# Antibody variants against a bacterial sterol-binding domain protein

The target was a bacterial sterol-binding domain protein: MTTEEVFHELKNRLAGKTPDQLANSQGTYQFNLSGDDGAQYYVTVTPSGATVEAGTAPAPGVTISMTAADFKALAGGQLNPMSAFMSGKLSVAGDMGLALKLQTLIS

The starting antibody Fv, numbered sequentially along each chain (H: heavy, L: light, with target residues unprefixed), was: VH: QVQLQQSGPRLVRPSQTLSLTCAISGDSISRYFALNSWIRQSPSRGLEWLGRTYYYGRWSNDYAVSVKSRITVNPDTSRNQFTLQLNSVTPEDTALYYCAREAAGRDDRRKIYWGQGTLVTVSS VL: QSALTQPASVSGSPGQSITISCTGTSSDIGRYNTVTWYQQHPDKAPKVLLYYPSGRASGVSSRFSGSKSGNTASLTISGLQAEDQADYHCSSVDSSGLLVFGGGTKLTVL

Predicted starting complex, target first:
Amino acid sequence: MTTEEVFHELKNRLAGKTPDQLANSQGTYQFNLSGDDGAQYYVTVTPSGATVEAGTAPAPGVTISMTAADFKALAGGQLNPMSAFMSGKLSVAGDMGLALKLQTLIS
Amino acid sequence: QVQLQQSGPRLVRPSQTLSLTCAISGDSISRYFALNSWIRQSPSRGLEWLGRTYYYGRWSNDYAVSVKSRITVNPDTSRNQFTLQLNSVTPEDTALYYCAREAAGRDDRRKIYWGQGTLVTVSS
Amino acid sequence: QSALTQPASVSGSPGQSITISCTGTSSDIGRYNTVTWYQQHPDKAPKVLLYYPSGRASGVSSRFSGSKSGNTASLTISGLQAEDQADYHCSSVDSSGLLVFGGGTKLTVL
Repeated sequence: MTTEEVFHELKNRLAGKTPDQLANSQGTYQFNLSGDDGAQYYVTVTPSGATVEAGTAPAPGVTISMTAADFKALAGGQLNPMSAFMSGKLSVAGDMGLALKLQTLIS
Repeated sequence: QVQLQQSGPRLVRPSQTLSLTCAISGDSISRYFALNSWIRQSPSRGLEWLGRTYYYGRWSNDYAVSVKSRITVNPDTSRNQFTLQLNSVTPEDTALYYCAREAAGRDDRRKIYWGQGTLVTVSS
Repeated sequence: QSALTQPASVSGSPGQSITISCTGTSSDIGRYNTVTWYQQHPDKAPKVLLYYPSGRASGVSSRFSGSKSGNTASLTISGLQAEDQADYHCSSVDSSGLLVFGGGTKLTVL
């Protein structure tokens, strides 16, 4: 799957979540993906829903940086965020409270 | 500014347990994306990573193979500290012991913080 | 024994450039982008110089630079100065996700 297709699928998955499921994940999540098929996307979560947009958010709550290949593994459930952090595959900057919700958000 | 302050005895007899404490200020030990490690240094072995503890939904540990049977690293969340216990020490465990904390920061850079070091001598 | 191989010593004269190598395997340095370089003066804790080859820690002179090719990372110090005389260490994550160090390099400024 391409990076664009992964985020399209993520958008569809987030559209199916209830307000209760989104309530504790509110914020803006910036994804900066490098390497082959690299791209920038951000996910904005509000009580009324979530959006997925290409590009860079003006003031993200948390920024996640990794290769596009590793992100695809993360999104597919083959790689968890803490293991990625320990092996240097994932860099996190910003609000760590948002960062810990990453796996729930993308799964 | 995150700071690490070490404490513990400097002399330990062979066969006893070496116990050291590392107190963290300026950050919570329970923060996700932070690794709390013990590292030691001797003239003959250089820097040697011993083990770590970290929180990700629960507390977890990893230990170096060379000491795995003798080491325990425990968090103390109420005091914002983590400890090293190394059992059955021999003179070969004589070293300068450091705690270290590797954590994600608000910028895109990992930060690595070191304690001041504790020279532990294992001798009769 | 160290998991990563560094030369035991390197020397240079003021103003010269020197390079310190850190050699691992395809399972650590060759696979991960986690090489970290440290400077250690006598009686002091190690201080980080470079993160993830080429990233410089805050306050570290631009005379310190890093690179990686295959299984070998390199620290280069240009414009060598007397205060650069110190021990230099490298570290990487290994295939098990654990931290490993090189044996250290003593730099002498002649």

Every structure and binding outcome described here was computed, and none was measured.

Round 1. H:p.Phe33Ile, in CDR-H1, was predicted to bind far worse than the starting design, which remained the incumbent. The phenylalanine had rested against a hydrophobic patch of Pro81, Met82, Phe85, Val92, Met96 and Ala99. The variant could not be placed reliably, perhaps because a shorter, branched side chain cannot span that patch.

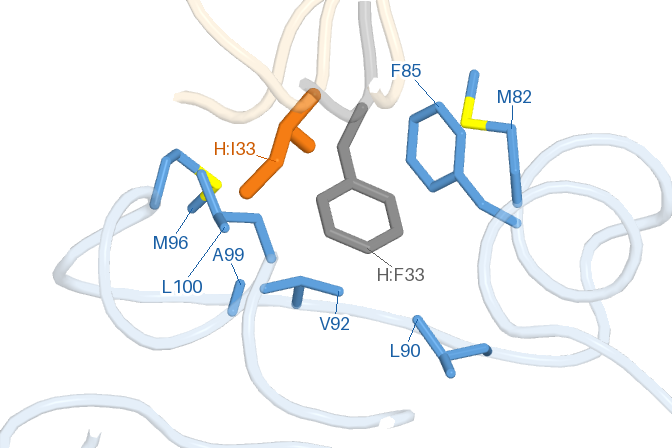
H:p.Phe33Ile overlaid on the incumbent's pose, with the old side chain gray, the new one orange, and target residues including Met82, Phe85 and Val92 blue. Each close-up shows one of several predicted models, with close polar atoms joined by dashes; some don't hold up in repeat predictions, and the text doesn't count them.

Round 2. H:p.Asp107Glu, in CDR-H3, made the antibody much less likely to bind, by the model. The aspartate had only grazed Val92 and Ala93, and glutamate kept its charge while adding a methylene. No dependable complex emerged, a loss those faint contacts did not explain.

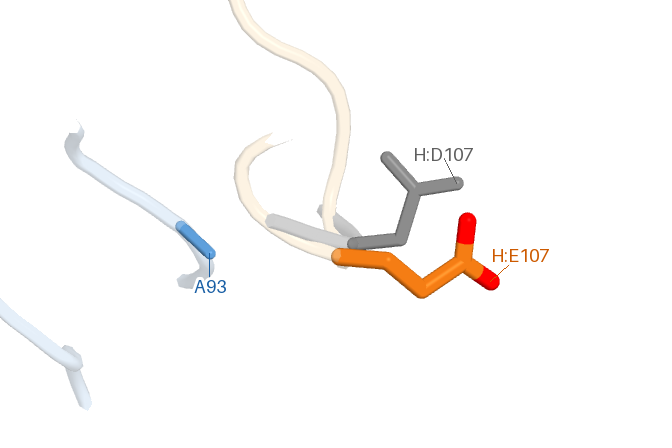
H:p.Asp107Glu overlaid on the incumbent's pose, beside target Ala93.

Round 3. H:p.Ala103Thr, also in CDR-H3, was predicted to weaken binding sharply. The alanine had scarcely reached Phe85, and the variant's placement was uncertain. A branched side chain may have disturbed the loop, though the contacts did not show this.

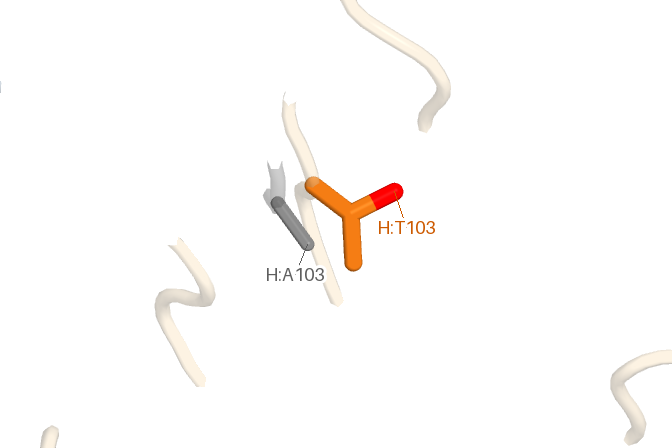
H:p.Ala103Thr overlaid on the incumbent's pose, with no target residue near enough to draw.

Round 4. H:p.Tyr32Pro, in CDR-H1, was predicted to bind better and became the incumbent. Tyrosine had leaned on Leu100, whereas proline met both Leu100 and Met96. Elsewhere, H:Ala104 lost its packing with Met96 and H:Arg106 with Gly94. The compact nonpolar ring plausibly suited these hydrophobic neighbors, and its restricted backbone may have steadied the loop.

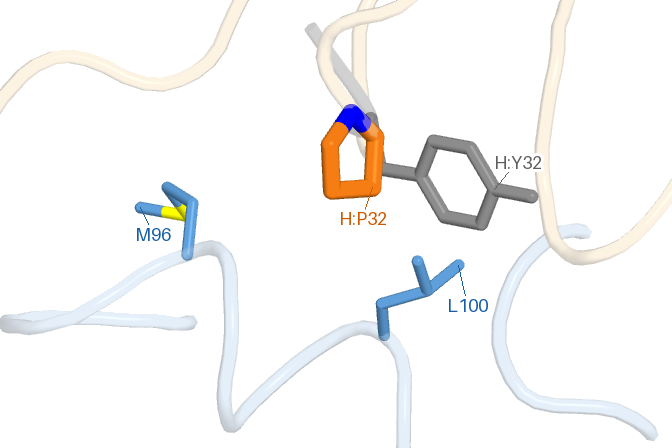
H:p.Tyr32Pro with target Met96 and Leu100.

Round 5. H:p.Tyr56Met, in CDR-H2, was predicted to destabilize the complex severely. In the new incumbent, the tyrosine lay against Pro81, Met82 and Leu100. Methionine yielded no convincing arrangement, suggesting that a flexible hydrophobic chain could not stand in for the flat ring and its hydroxyl.

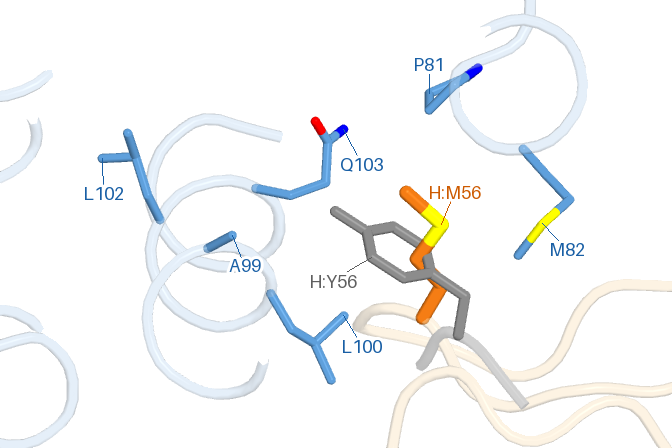
H:p.Tyr56Met among target residues including Pro81, Met82 and Leu100.

Round 6. H:p.Phe33Ile, now next to H:Pro32, was expected to give a much weaker binder. The ring had contacted Pro81, Met82, Phe85, Leu90, Val92 and Ala99, and without it the model settled on no clear binding mode. The neighboring proline evidently had not made it dispensable.

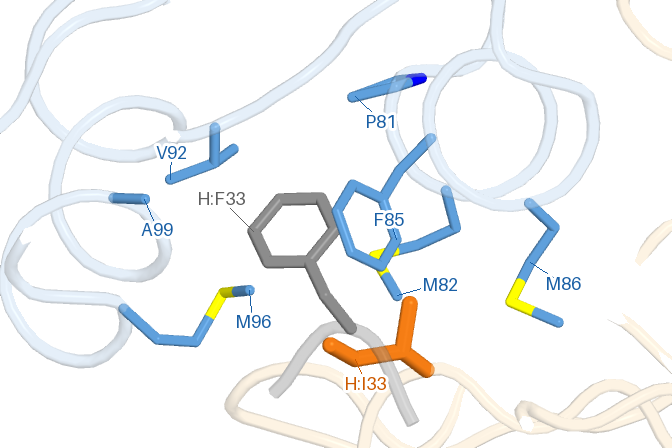
H:p.Phe33Ile with target residues including Pro81, Phe85 and Val92.

Round 7. With H:p.Tyr56Trp, the antibody was far less likely to bind, by the model. Tyrosine's fit against Pro81, Met82 and Leu100 gave way to an unresolved interface. Since tryptophan is aromatic too, and methionine had also fared badly, the site probably depended on tyrosine's particular shape or hydroxyl.

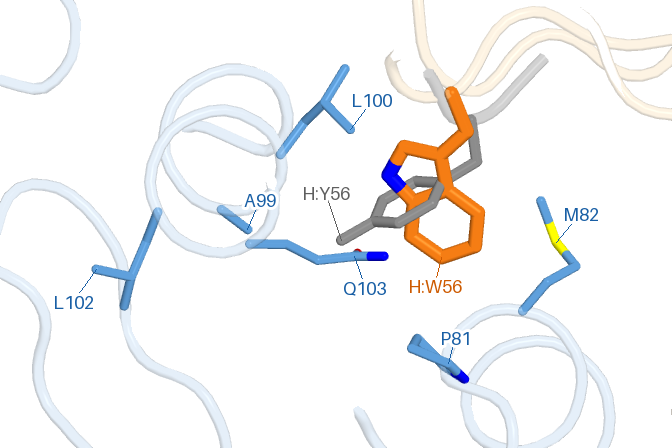
H:p.Tyr56Trp near target residues including Pro81, Met82 and Leu100.

Round 8. H:p.Arg110Tyr, in CDR-H3, was predicted to weaken binding greatly. Arginine had both packed against Phe85 and hydrogen-bonded to its backbone. Tyrosine can also pack and donate a hydrogen bond, but its rigid ring presumably could not match that geometry, and the variant had no trustworthy placement.

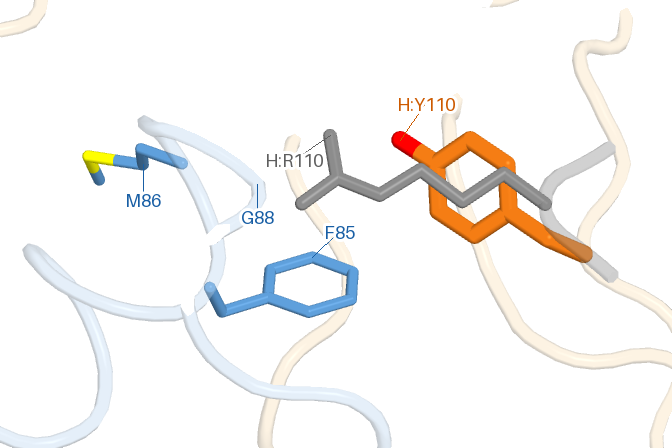
H:p.Arg110Tyr overlaid on the incumbent's pose, with target Phe85, Met86 and Gly88.

Round 9. H:p.Tyr55Arg, in CDR-H2, was predicted to bind much worse. The tyrosine had only brushed Leu100, yet the variant's orientation on the target was left in doubt. A charge beside a hydrophobic surface may have been costly, but so light a contact did not account for the size of the loss.

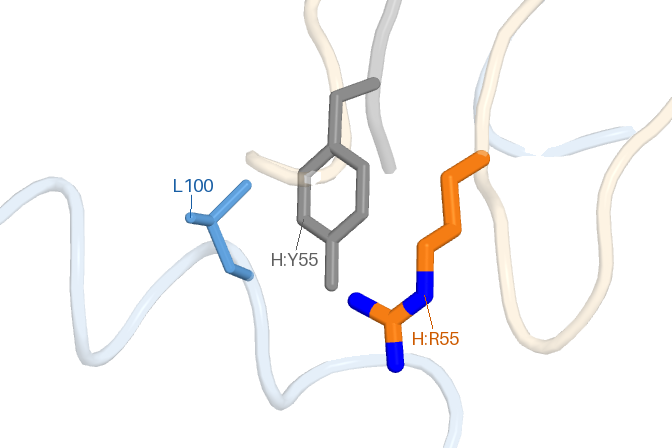
H:p.Tyr55Arg beside target Leu100.

Round 10. H:p.Asp108Lys, in CDR-H3, was expected to produce a far weaker binder. The aspartate had made marginal contact with Ser91, and lysine gave no credible complex. The mutation reversed the charge and lengthened the side chain, and the contacts could not say which mattered.

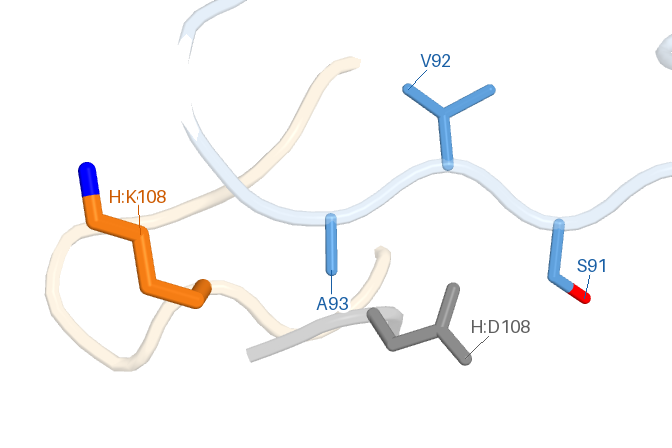
H:p.Asp108Lys overlaid on the incumbent's pose, with target Ser91, Val92 and Ala93.

Round 11. H:p.Arg110Val was predicted to destabilize the complex greatly. Valine's short, nonpolar side chain could not reproduce the hydrogen bond to the Phe85 backbone, and the model found no reliable fit. Together with the tyrosine result, this pointed to a need for arginine's reach and polar tip.

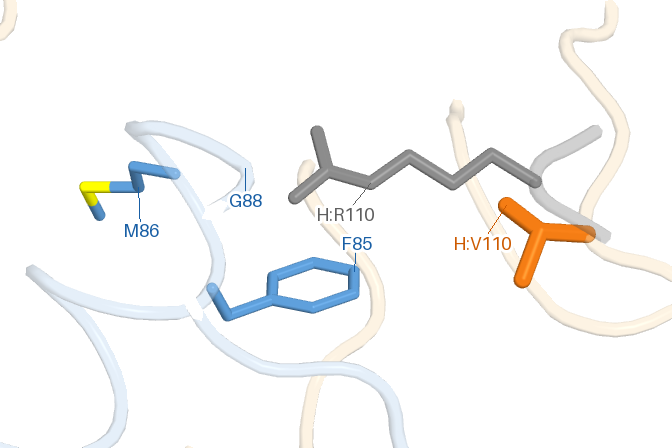
H:p.Arg110Val overlaid on the incumbent's pose, with target Phe85, Met86 and Gly88.

Round 12. L:p.Val93Tyr, in CDR-L3, left the antibody much less likely to bind, by the model. Valine had sat just within reach of Met86, while the variant could not be positioned with confidence. The bulky ring may have crowded nearby loops, although the contacts gave no direct explanation.

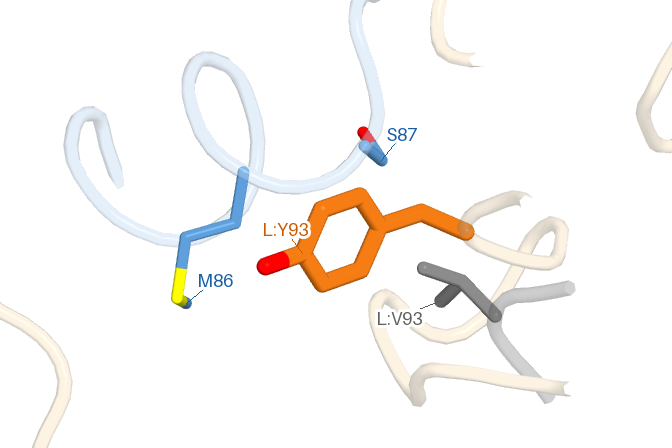
L:p.Val93Tyr with target Met86 and Ser87.

Round 13. H:p.Asp108Gly was predicted to strengthen binding greatly, and it joined H:Pro32 in the incumbent. Where aspartate had skimmed Ser91, glycine lightly touched Val92 and Ala93, and nearby H:Arg106 gained a backbone-to-backbone hydrogen bond with Gly94. Glycine's conformational freedom may have let CDR-H3 settle into that bond. Lysine had also removed the negative charge, so its removal alone seemed insufficient.

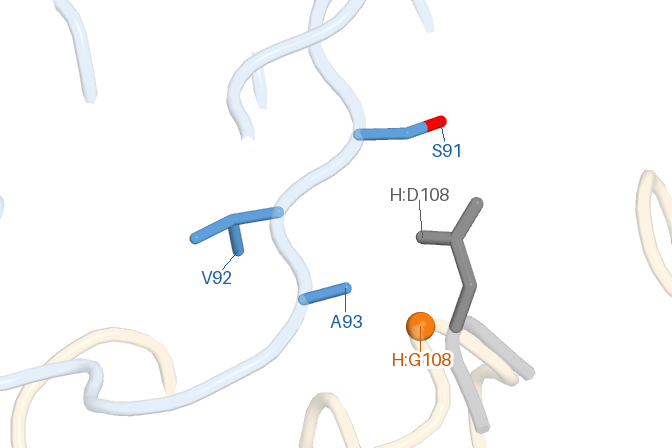
H:p.Asp108Gly with target Ser91, Val92 and Ala93.

Round 14. H:p.Gly105Ser, in CDR-H3, was predicted to bind about as well as the incumbent and was not kept. Both residues made only glancing contact with Val92, Ala93 and Met96. H:Arg106 gained packing against Gly94 while H:Arg110 lost it against Met86, changes that may have offset each other.

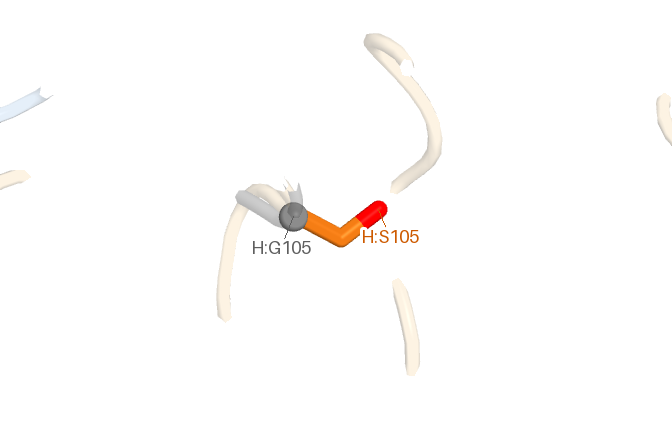
H:p.Gly105Ser, with no target residue near enough to draw.

Round 15. H:p.Phe33Ile, this time with both H:Pro32 and H:Gly108 present, was predicted to bind far worse. Phenylalanine had nestled among Met82, Phe85, Leu90, Val92 and Met96, and isoleucine again left no well-defined complex. The improved CDR-H3 apparently could not compensate for losing the ring.

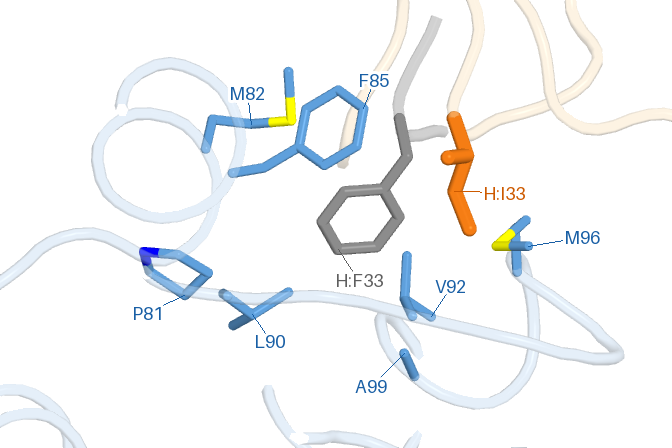
H:p.Phe33Ile overlaid on the incumbent's pose, with target residues including Phe85, Leu90 and Met96.

Round 16. H:p.Tyr56Val was expected to be a weaker binder, so the incumbent stood. Valine kept the contact with Met82 but gave up Pro81 and Leu100. H:Phe33 picked up Leu100 and lost Val92, while L:Thr34 gained Ser87. These shifts seemingly did not make up for the surface that tyrosine had covered.

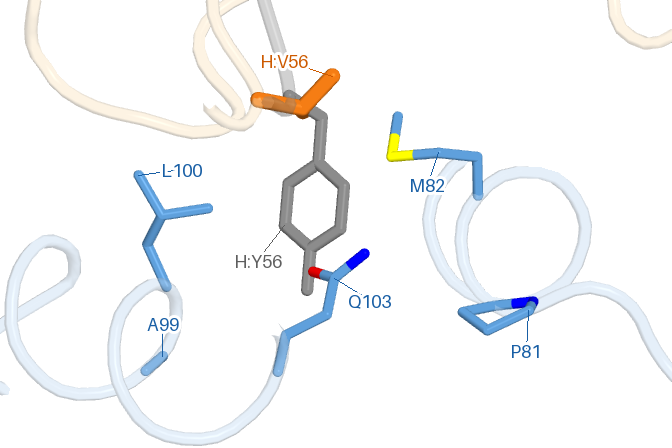
H:p.Tyr56Val with target residues including Pro81, Met82 and Leu100.

Round 17. L:p.Gly97Leu, in CDR-L3, was predicted to stabilize the complex and was kept. Glycine had hardly reached Met86, whereas leucine lay across Ser83, Met86 and Ser87 on a target helix. H:Tyr55 gained packing against Leu100, as did L:Thr34 against Ser87. In exchange, H:Phe33 lost Met96, and H:Arg110 lost both its packing with Met86 and a hydrogen bond to that residue's backbone. Covering more of the helix probably helped outweigh those losses.

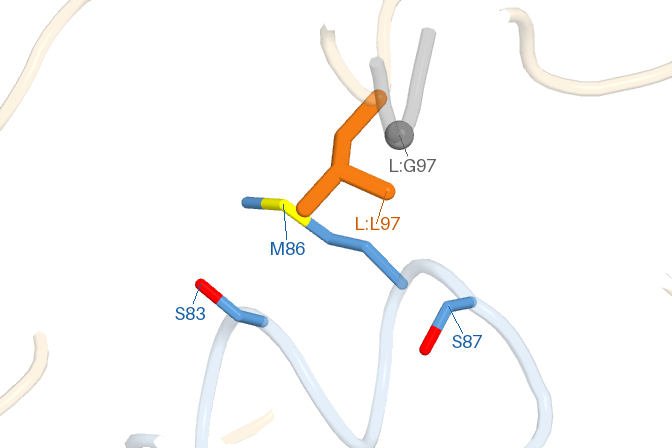
L:p.Gly97Leu with target Ser83, Met86 and Ser87.

The best design overall carried H:p.Tyr32Pro, H:p.Asp108Gly and L:p.Gly97Leu, had a confidently modelled interface, and was predicted to bind far better than the start: VH: QVQLQQSGPRLVRPSQTLSLTCAISGDSISRPFALNSWIRQSPSRGLEWLGRTYYYGRWSNDYAVSVKSRITVNPDTSRNQFTLQLNSVTPEDTALYYCAREAAGRDGRRKIYWGQGTLVTVSS VL: QSALTQPASVSGSPGQSITISCTGTSSDIGRYNTVTWYQQHPDKAPKVLLYYPSGRASGVSSRFSGSKSGNTASLTISGLQAEDQADYHCSSVDSSLLLVFGGGTKLTVL

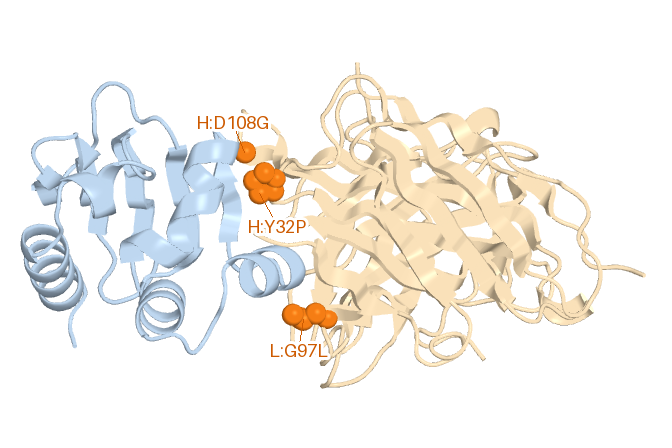
The whole final complex, with the target pale blue, the antibody pale orange, and side chains that differ from the start as orange spheres.

The predictions favored a binder that covered the target's hydrophobic helical surface with well-fitted aromatic rings. H:Phe33 occupied the patch formed by Pro81, Met82, Phe85, Leu90, Val92 and Ala99. H:Tyr56 lay against Pro81, Met82 and Leu100 and hydrogen-bonded to the backbone of Ala99 and Leu100. Around them, the model preferred a compact H:Pro32 against Met96 and Leu100, and a nonpolar L:Leu97 over Ser83, Met86 and Ser87. H:Leu35, H:Arg52 and H:Tyr54 also enclosed Met86, though they were never varied.

In CDR-H3, the predictions favored hydrogen bonds to the target's backbone: the long H:Arg110 reaching Phe85, and the main chain of H:Arg106 meeting Gly94, with glycine at H:108. They disfavored isoleucine at H:33 and every replacement tried for H:Tyr56 or H:Arg110. They also argued against treating lightly contacting positions as free to change, since threonine at H:103, glutamate at H:107, lysine at H:108, arginine at H:55 and tyrosine at L:93 each sharply weakened predicted binding.